Mutating a nanobody against 4a-hydroxytetrahydrobiopterin dehydratase

The target is 4a-hydroxytetrahydrobiopterin dehydratase: MAASDRPAALTPEDAYRALKAHPAWIVERDRIHRDLRFGSFTAAMEFVNRVAAVAESVGHHPNVRLHEWCFVELEIYSHVSGGLTARDVELATAIDAIIDERPPT

The starting nanobody, numbered sequentially like the target, is: DVQLQESGGGLVQAGGSLRLSCAASGSIDQIDSMGWWRQAPGKEREFVARINMSGRKRLADSVKGRFTISIDSAENTLALQMNRLKPEDTAVYYCFAQGEKQYWGQGTQVTVSS

Folding the sequences together gives this model.
Amino acid sequence: MAASDRPAALTPEDAYRALKAHPAWIVERDRIHRDLRFGSFTAAMEFVNRVAAVAESVGHHPNVRLHEWCFVELEIYSHVSGGLTARDVELATAIDAIIDERPPT
Amino acid sequence: DVQLQESGGGLVQAGGSLRLSCAASGSIDQIDSMGWWRQAPGKEREFVARINMSGRKRLADSVKGRFTISIDSAENTLALQMNRLKPEDTAVYYCFAQGEKQYWGQGTQVTVSS
Repeated sequence: MAASDRPAALTPEDAYRALKAHPAWIVERDRIHRDLRFGSFTAAMEFVNRVAAVAESVGHHPNVRLHEWCFVELEIYSHVSGGLTARDVELATAIDAIIDERPPT
Repeated sequence: DVQLQESGGGLVQAGGSLRLSCAASGSIDQIDSMGWWRQAPGKEREFVARINMSGRKRLADSVKGRFTISIDSAENTLALQMNRLKPEDTAVYYCFAQGEKQYWGQGTQVTVSS
């Protein structure tokens, strides 16, 4: 039986290619970042809670920084692969879907 | 809408410096972050540097220690100071702004001769 089901790290070229549709995510070697600004602390917190729900559903979690009451910084990476993985891109895609539903104000 | 106007590109010898500027105008209160991307001939566009409106900065590993990004909030002008330039830095540099929409400048050529 074939047994190789673990995702391999993406090459930098493959990561950039996958992220062409999501140019707001910044690739920094082994992780990706996105910054957002909201019109209120409550809106920022609501967004963070929606990100949390998506992360639980996908089984992959970002680092989240809410700072200066209305700025949210997201960081996604994979510890076990030594680089970006398809799951990092999947999470970024799902988070972008949340953002597209609720534009910053 | 947001308009981005770039300036400061040119030809420079390796080891030299250039400063790029990008003036933002229009509905700029909706911008969350601004930055620079670059594209060398035959290659995909790649991230260079970004700064959010709170002042937090991100730079690509390939330019850390050589490039500095800043924003003048009074002038709504993004700057990229490029020091110790290498031939590998040769590219078209694009100003980028992110809000509910994505905005790009027209690009400015930077050429670093060896």

All structures and binding effects here are computed by a model, and none has been measured in an experiment.

The first mutant is R56W, in the nanobody's CDR2. The model cannot place the starting nanobody reliably on the target, so R56 has no contacts to describe. Predicted binding is about unchanged. Trading a positive charge for a large aromatic ring leaves the placement uncertain, and the starting design remains the parent sequence.

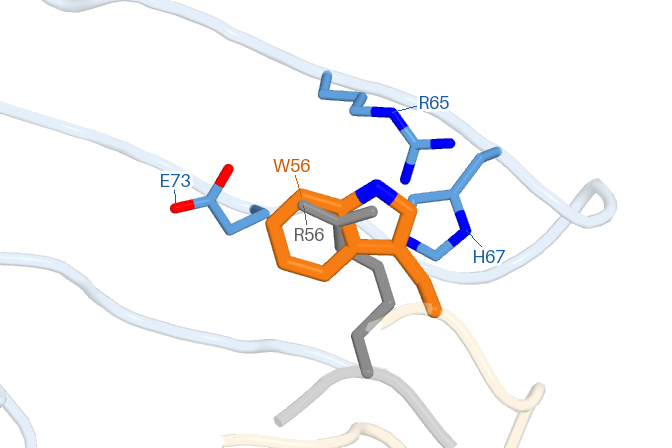
R56W beside target R65, H67 and E73, with the old side chain in gray, the new one in orange and target residues in blue. The close-ups each come from a single predicted structure, whose polar contacts are dashed; a bond that most other predictions lack is treated as absent in the text.

D32Y replaces a short acidic CDR1 side chain, also without defined partners, with a tyrosine. This is predicted to weaken binding and is dropped. Neither version settles on the target, so there are no contacts to explain why.

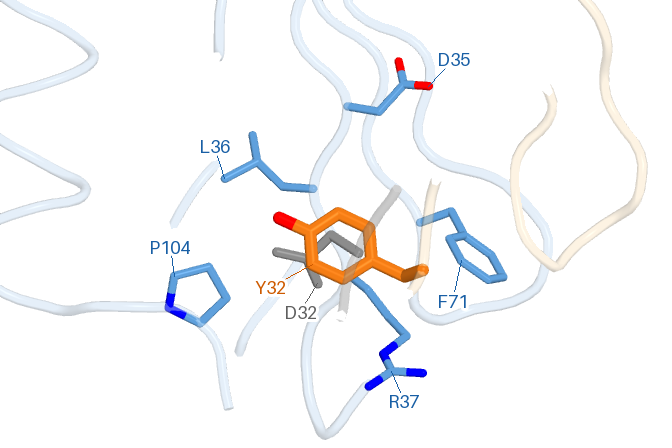
D32Y with target D35, L36, R37, F71 and P104.

In CDR2, N52H puts an imidazole ring in place of an amide whose contacts are likewise unknown. By the model, the mutant is less likely to bind. Its position on the target is unresolved, leaving the cause open, and N52 stays.

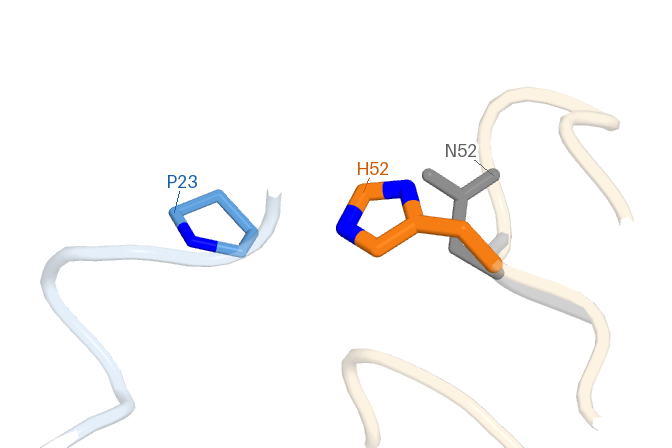
N52H near target P23, with the old nanobody superimposed on the new pose.

The next mutant combines I28V in CDR1, R50V and S54N in CDR2, and G99T in CDR3, all at positions with no established contacts. The result is a predicted loss, and the set is discarded. With no trustworthy complex and four simultaneous mutations, none can be blamed individually.

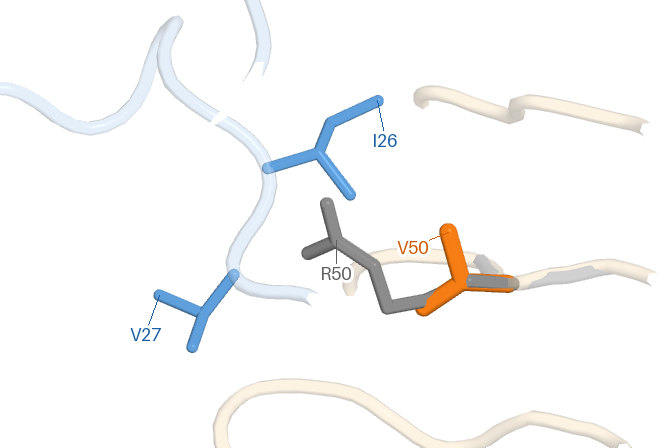
R50V near target I26 and V27, with the old nanobody superimposed on the new pose.

I31F exchanges a branched hydrophobic CDR1 residue, again without assigned partners, for an aromatic one. It is predicted to strengthen binding and joins the parent sequence. The nanobody now takes a defined position, with F31 hydrogen bonding through its backbone to target R37. Isoleucine has the same backbone groups, so the ring probably acts indirectly, perhaps by favoring a loop shape that presents them to the target.

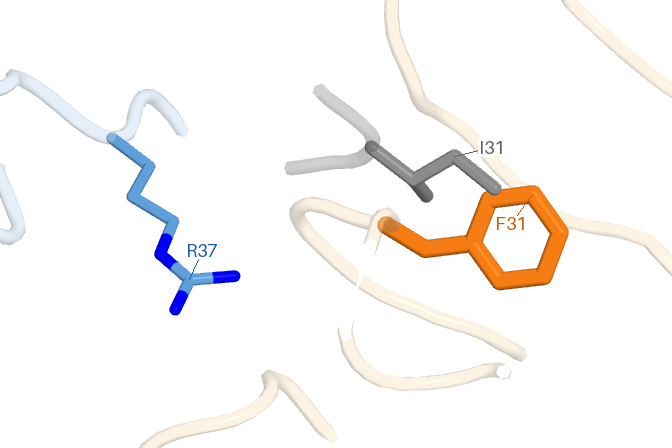
I31F with target R37.

R56S shortens an arginine that, in the new parent sequence, lies against target strand residues R65, H67 and E73. It forms a salt bridge with E73 but also sits near the positive charge of R65. The model sees essentially no change in binding, so R56 is retained. The serine hydrogen bonds to target E73. Keeping a polar link while removing the repulsion may make up for the lost packing and salt bridge.

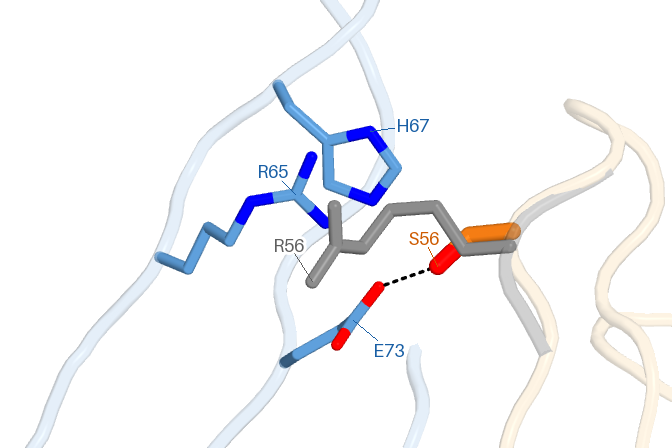
R56S with target R65, H67 and E73.

D32Y comes up again, now in the F31 background, where D32 rests against target R37. The mutation gives a predicted loss and is not kept. The complex is no longer well defined. A tyrosine may be too bulky where CDR1 meets the target strand, though no reliable contacts confirm this.

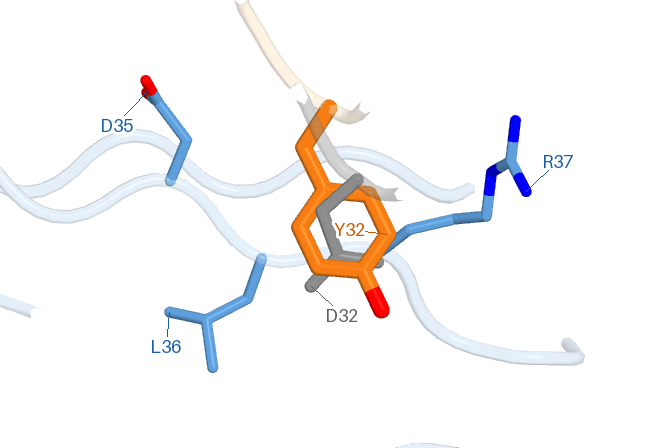
D32Y with target D35, L36 and R37.

R56G removes the whole side chain that touches target R65 and H67 and pairs with E73. The predicted loss is large, and the parent sequence stands. The model can no longer place the nanobody with confidence. Unlike serine, glycine offers target E73 no side-chain hydrogen bond, and its extra backbone freedom may also loosen CDR2.

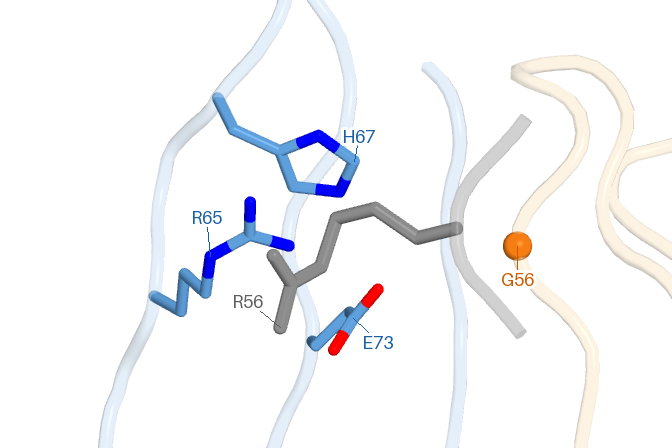
R56G with target R65, H67 and E73.

Nearby, S54V changes a serine that sits against target E68 and F71. This mutant is less likely to bind, by the model, and is set aside. Its binding position is uncertain. Valine might seem a good neighbor for a phenylalanine, but it adds a branch and lacks the hydroxyl, either of which could suit this spot poorly.

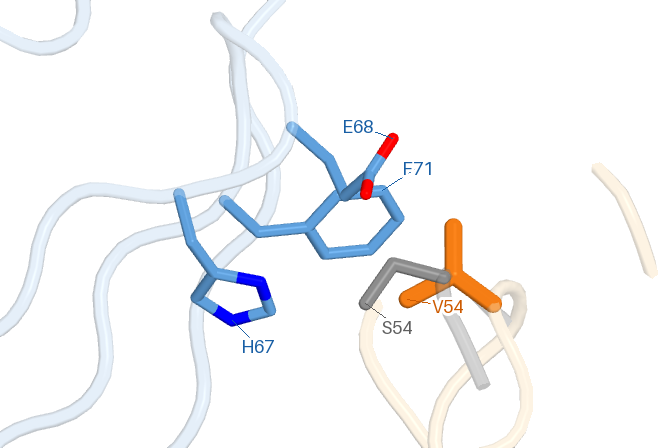
S54V with target H67, E68 and F71.

R56M puts a long, uncharged side chain where arginine lies along target R65, H67 and E73. It is predicted to weaken binding, so R56 stays. No dependable complex emerges. Since serine is tolerated in this background while glycine and methionine are not, a polar partner for target E73 appears to matter more than length. The earlier tryptophan says little about this, as there was then no defined interface to disrupt.

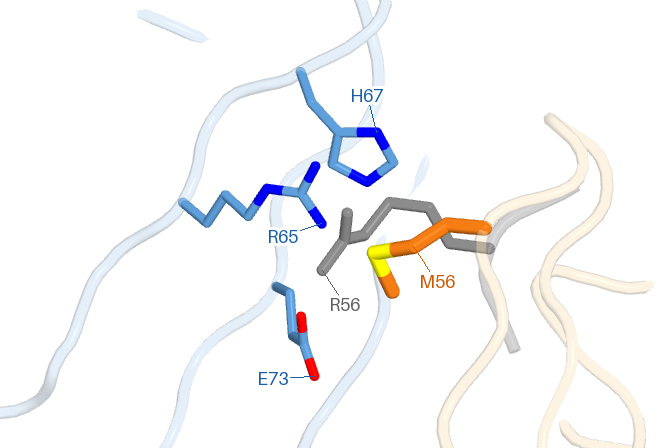
R56M with target R65, H67 and E73.

Another combined mutant carries D32N in CDR1, M53A in CDR2, and E100N and K101D in CDR3. Beforehand, D32 touches target R37 and M53 touches target F71, while E100 and K101 have no lasting contact. Together they give a predicted gain, and all four enter the parent sequence.

N32 now lies against target D35 and hydrogen bonds to its backbone. A53 still reaches target F71, and N100 and D101 have no steady partners. The nanobody also shifts: its R50 packs against target H33 instead of D35, its F96 replaces F47 against target I26, and its Q102 hydrogen bonds to the backbone of target W25. A salt bridge between nanobody D61 and target R29 is lost. N32 is a plausible contributor, since an amide can donate a hydrogen bond and a carboxylate cannot, but this mutant does not separate the four effects.

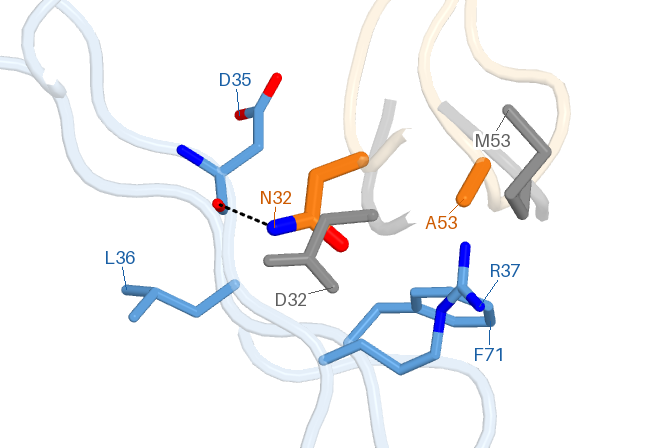
D32N and M53A with target D35, L36, R37 and F71.

G99L adds a hydrophobic side chain at a CDR3 glycine that has no consistent contact with the target. The model rates the mutant more likely to bind, and L99 is carried forward. The leucine only grazes target A24, while nanobody D101 comes to rest against target P23. So little direct contact hardly explains the gain. Replacing a flexible glycine may instead steady CDR3 beside this target loop.

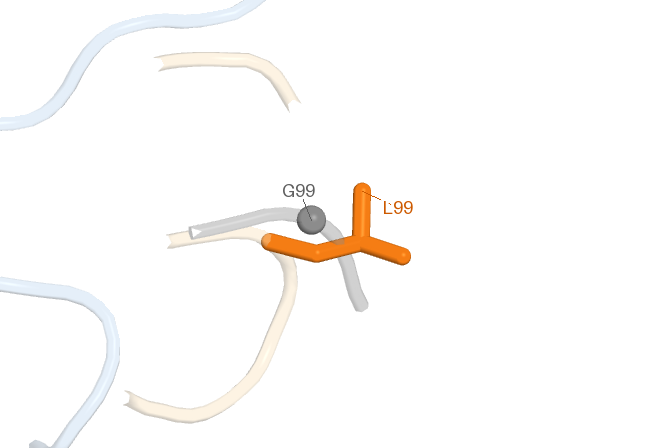
G99L, with no target residue close enough to be drawn.

F31Y adds a hydroxyl to the CDR1 residue whose backbone bonds to target R37. Predicted binding stays about level, and F31 remains. The backbone bond persists, and a salt bridge appears between nanobody R58 and target E75 with no clear net benefit. This fits a position that meets the target through its main chain and accepts either ring.

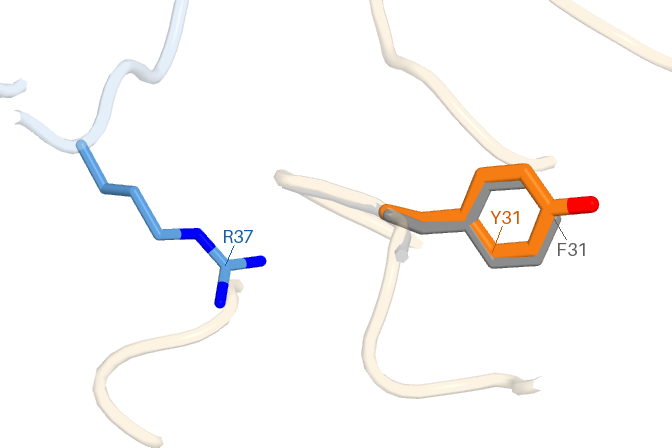
F31Y with target R37.

S54D puts a negative charge in place of a serine that now hydrogen bonds to target H67 and leans on F71. It is predicted to weaken binding sharply and is discarded. The nanobody loses its defined placement. A carboxylate may be costly to shield from water beside target F71, and could be repelled by target E73. Together with S54V, this suggests a preference for a small, neutral, polar residue.

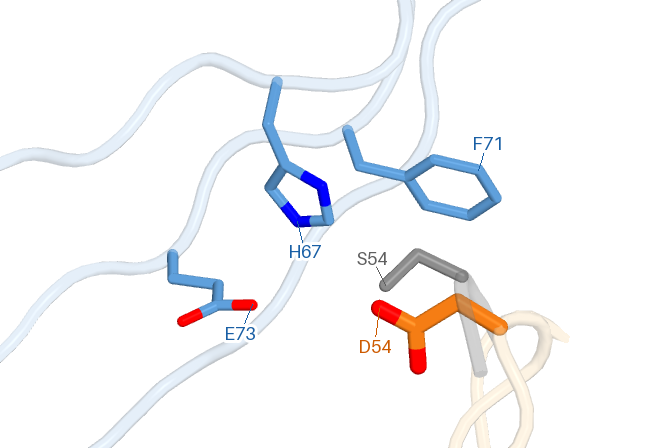
S54D with target H67, F71 and E73.

In CDR3, Q98V replaces a glutamine that touches target A24 and I26 and hydrogen bonds to the A24 backbone. The result is a large predicted gain, making this mutant the parent sequence. Valine gives up the hydrogen bond but stays against both residues, and its compact nonpolar shape probably suits them better. Elsewhere, nanobody S33 now touches and hydrogen bonds to target D35, and F47 returns to target I26. Nanobody R50 loses a salt bridge to target D35, and Q102 loses its bond to target W25. Some of the benefit may therefore come from the wider interface settling differently.

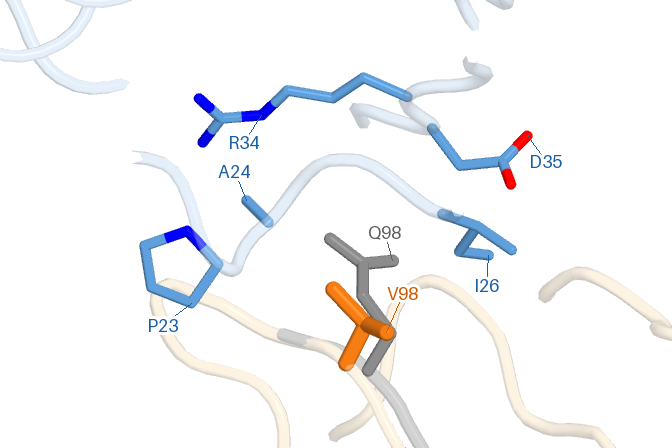
Q98V with target P23, A24, I26, R34 and D35.

N32D restores the original aspartate. In the parent sequence, N32 sits against target D35 and hydrogen bonds to its backbone and to target R37. By the model, the mutant is far less likely to bind, so N32 is kept. D32 still touches target D35 and forms a salt bridge with R37, while nanobody R50 regains its bridge to D35. However, the bond to the D35 backbone disappears, as do nanobody N52's hydrogen bond to D35 and W37's contact with target Y16. The likely problem is an acid that cannot donate to the backbone and sits against another acid. The new salt bridges do not compensate, even with nanobody R58 no longer near the like charge of target R31.

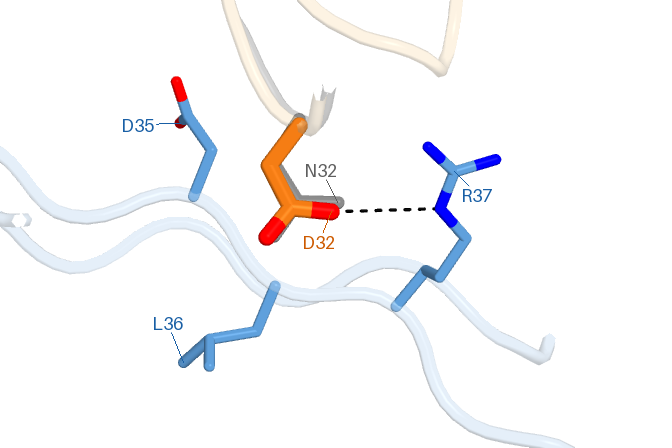
N32D with target D35, L36 and R37.

The best design overall is the Q98V mutant, which also carries I31F, D32N, M53A, G99L, E100N and K101D. It has a confidently modelled interface and is predicted to be far more likely to bind than the starting nanobody.

Its sequence is: DVQLQESGGGLVQAGGSLRLSCAASGSIDQFNSMGWWRQAPGKEREFVARINASGRKRLADSVKGRFTISIDSAENTLALQMNRLKPEDTAVYYCFAVLNDQYWGQGTQVTVSS

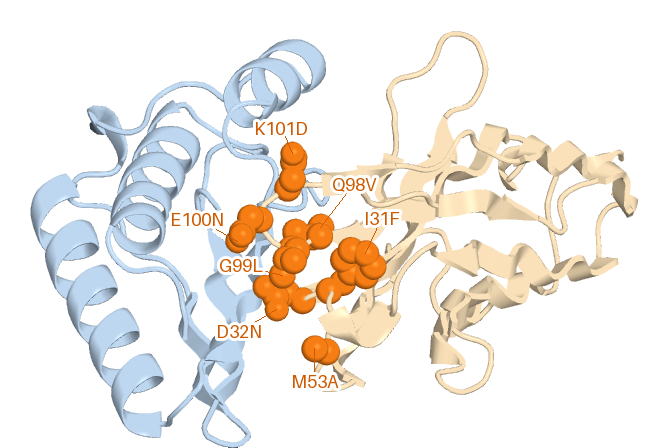
The whole final complex, with the target in pale blue, the nanobody in pale orange and side chains that differ from the start as orange spheres.

Along target D35 to R37, the predictions favor hydrogen bonds from neutral side chains and backbone. Nanobody D29 and F31 meet R37 through their main chain, while N32, S33 and N52 engage D35. Position 31 does well with phenylalanine or tyrosine, and position 32 with asparagine. At target A24 and I26, the preference is for nonpolar packing, supplied by a compact valine at nanobody position 98 along with F47 and F96. Leucine is favored over glycine at 99, probably for loop shape.

Beside target F71, the predictions favor serine at nanobody position 54 and accept alanine at 53. Position 56 needs a polar partner for target E73, either arginine or serine. The modelled interface also includes salt bridges from nanobody R50 and R58 to target E28, and framework W37 and R45 against target Y16, though none of these is tested alone. The nanobody residues to avoid, by the model, are aspartate or tyrosine at 32, valine or aspartate at 54, and glycine or methionine at 56.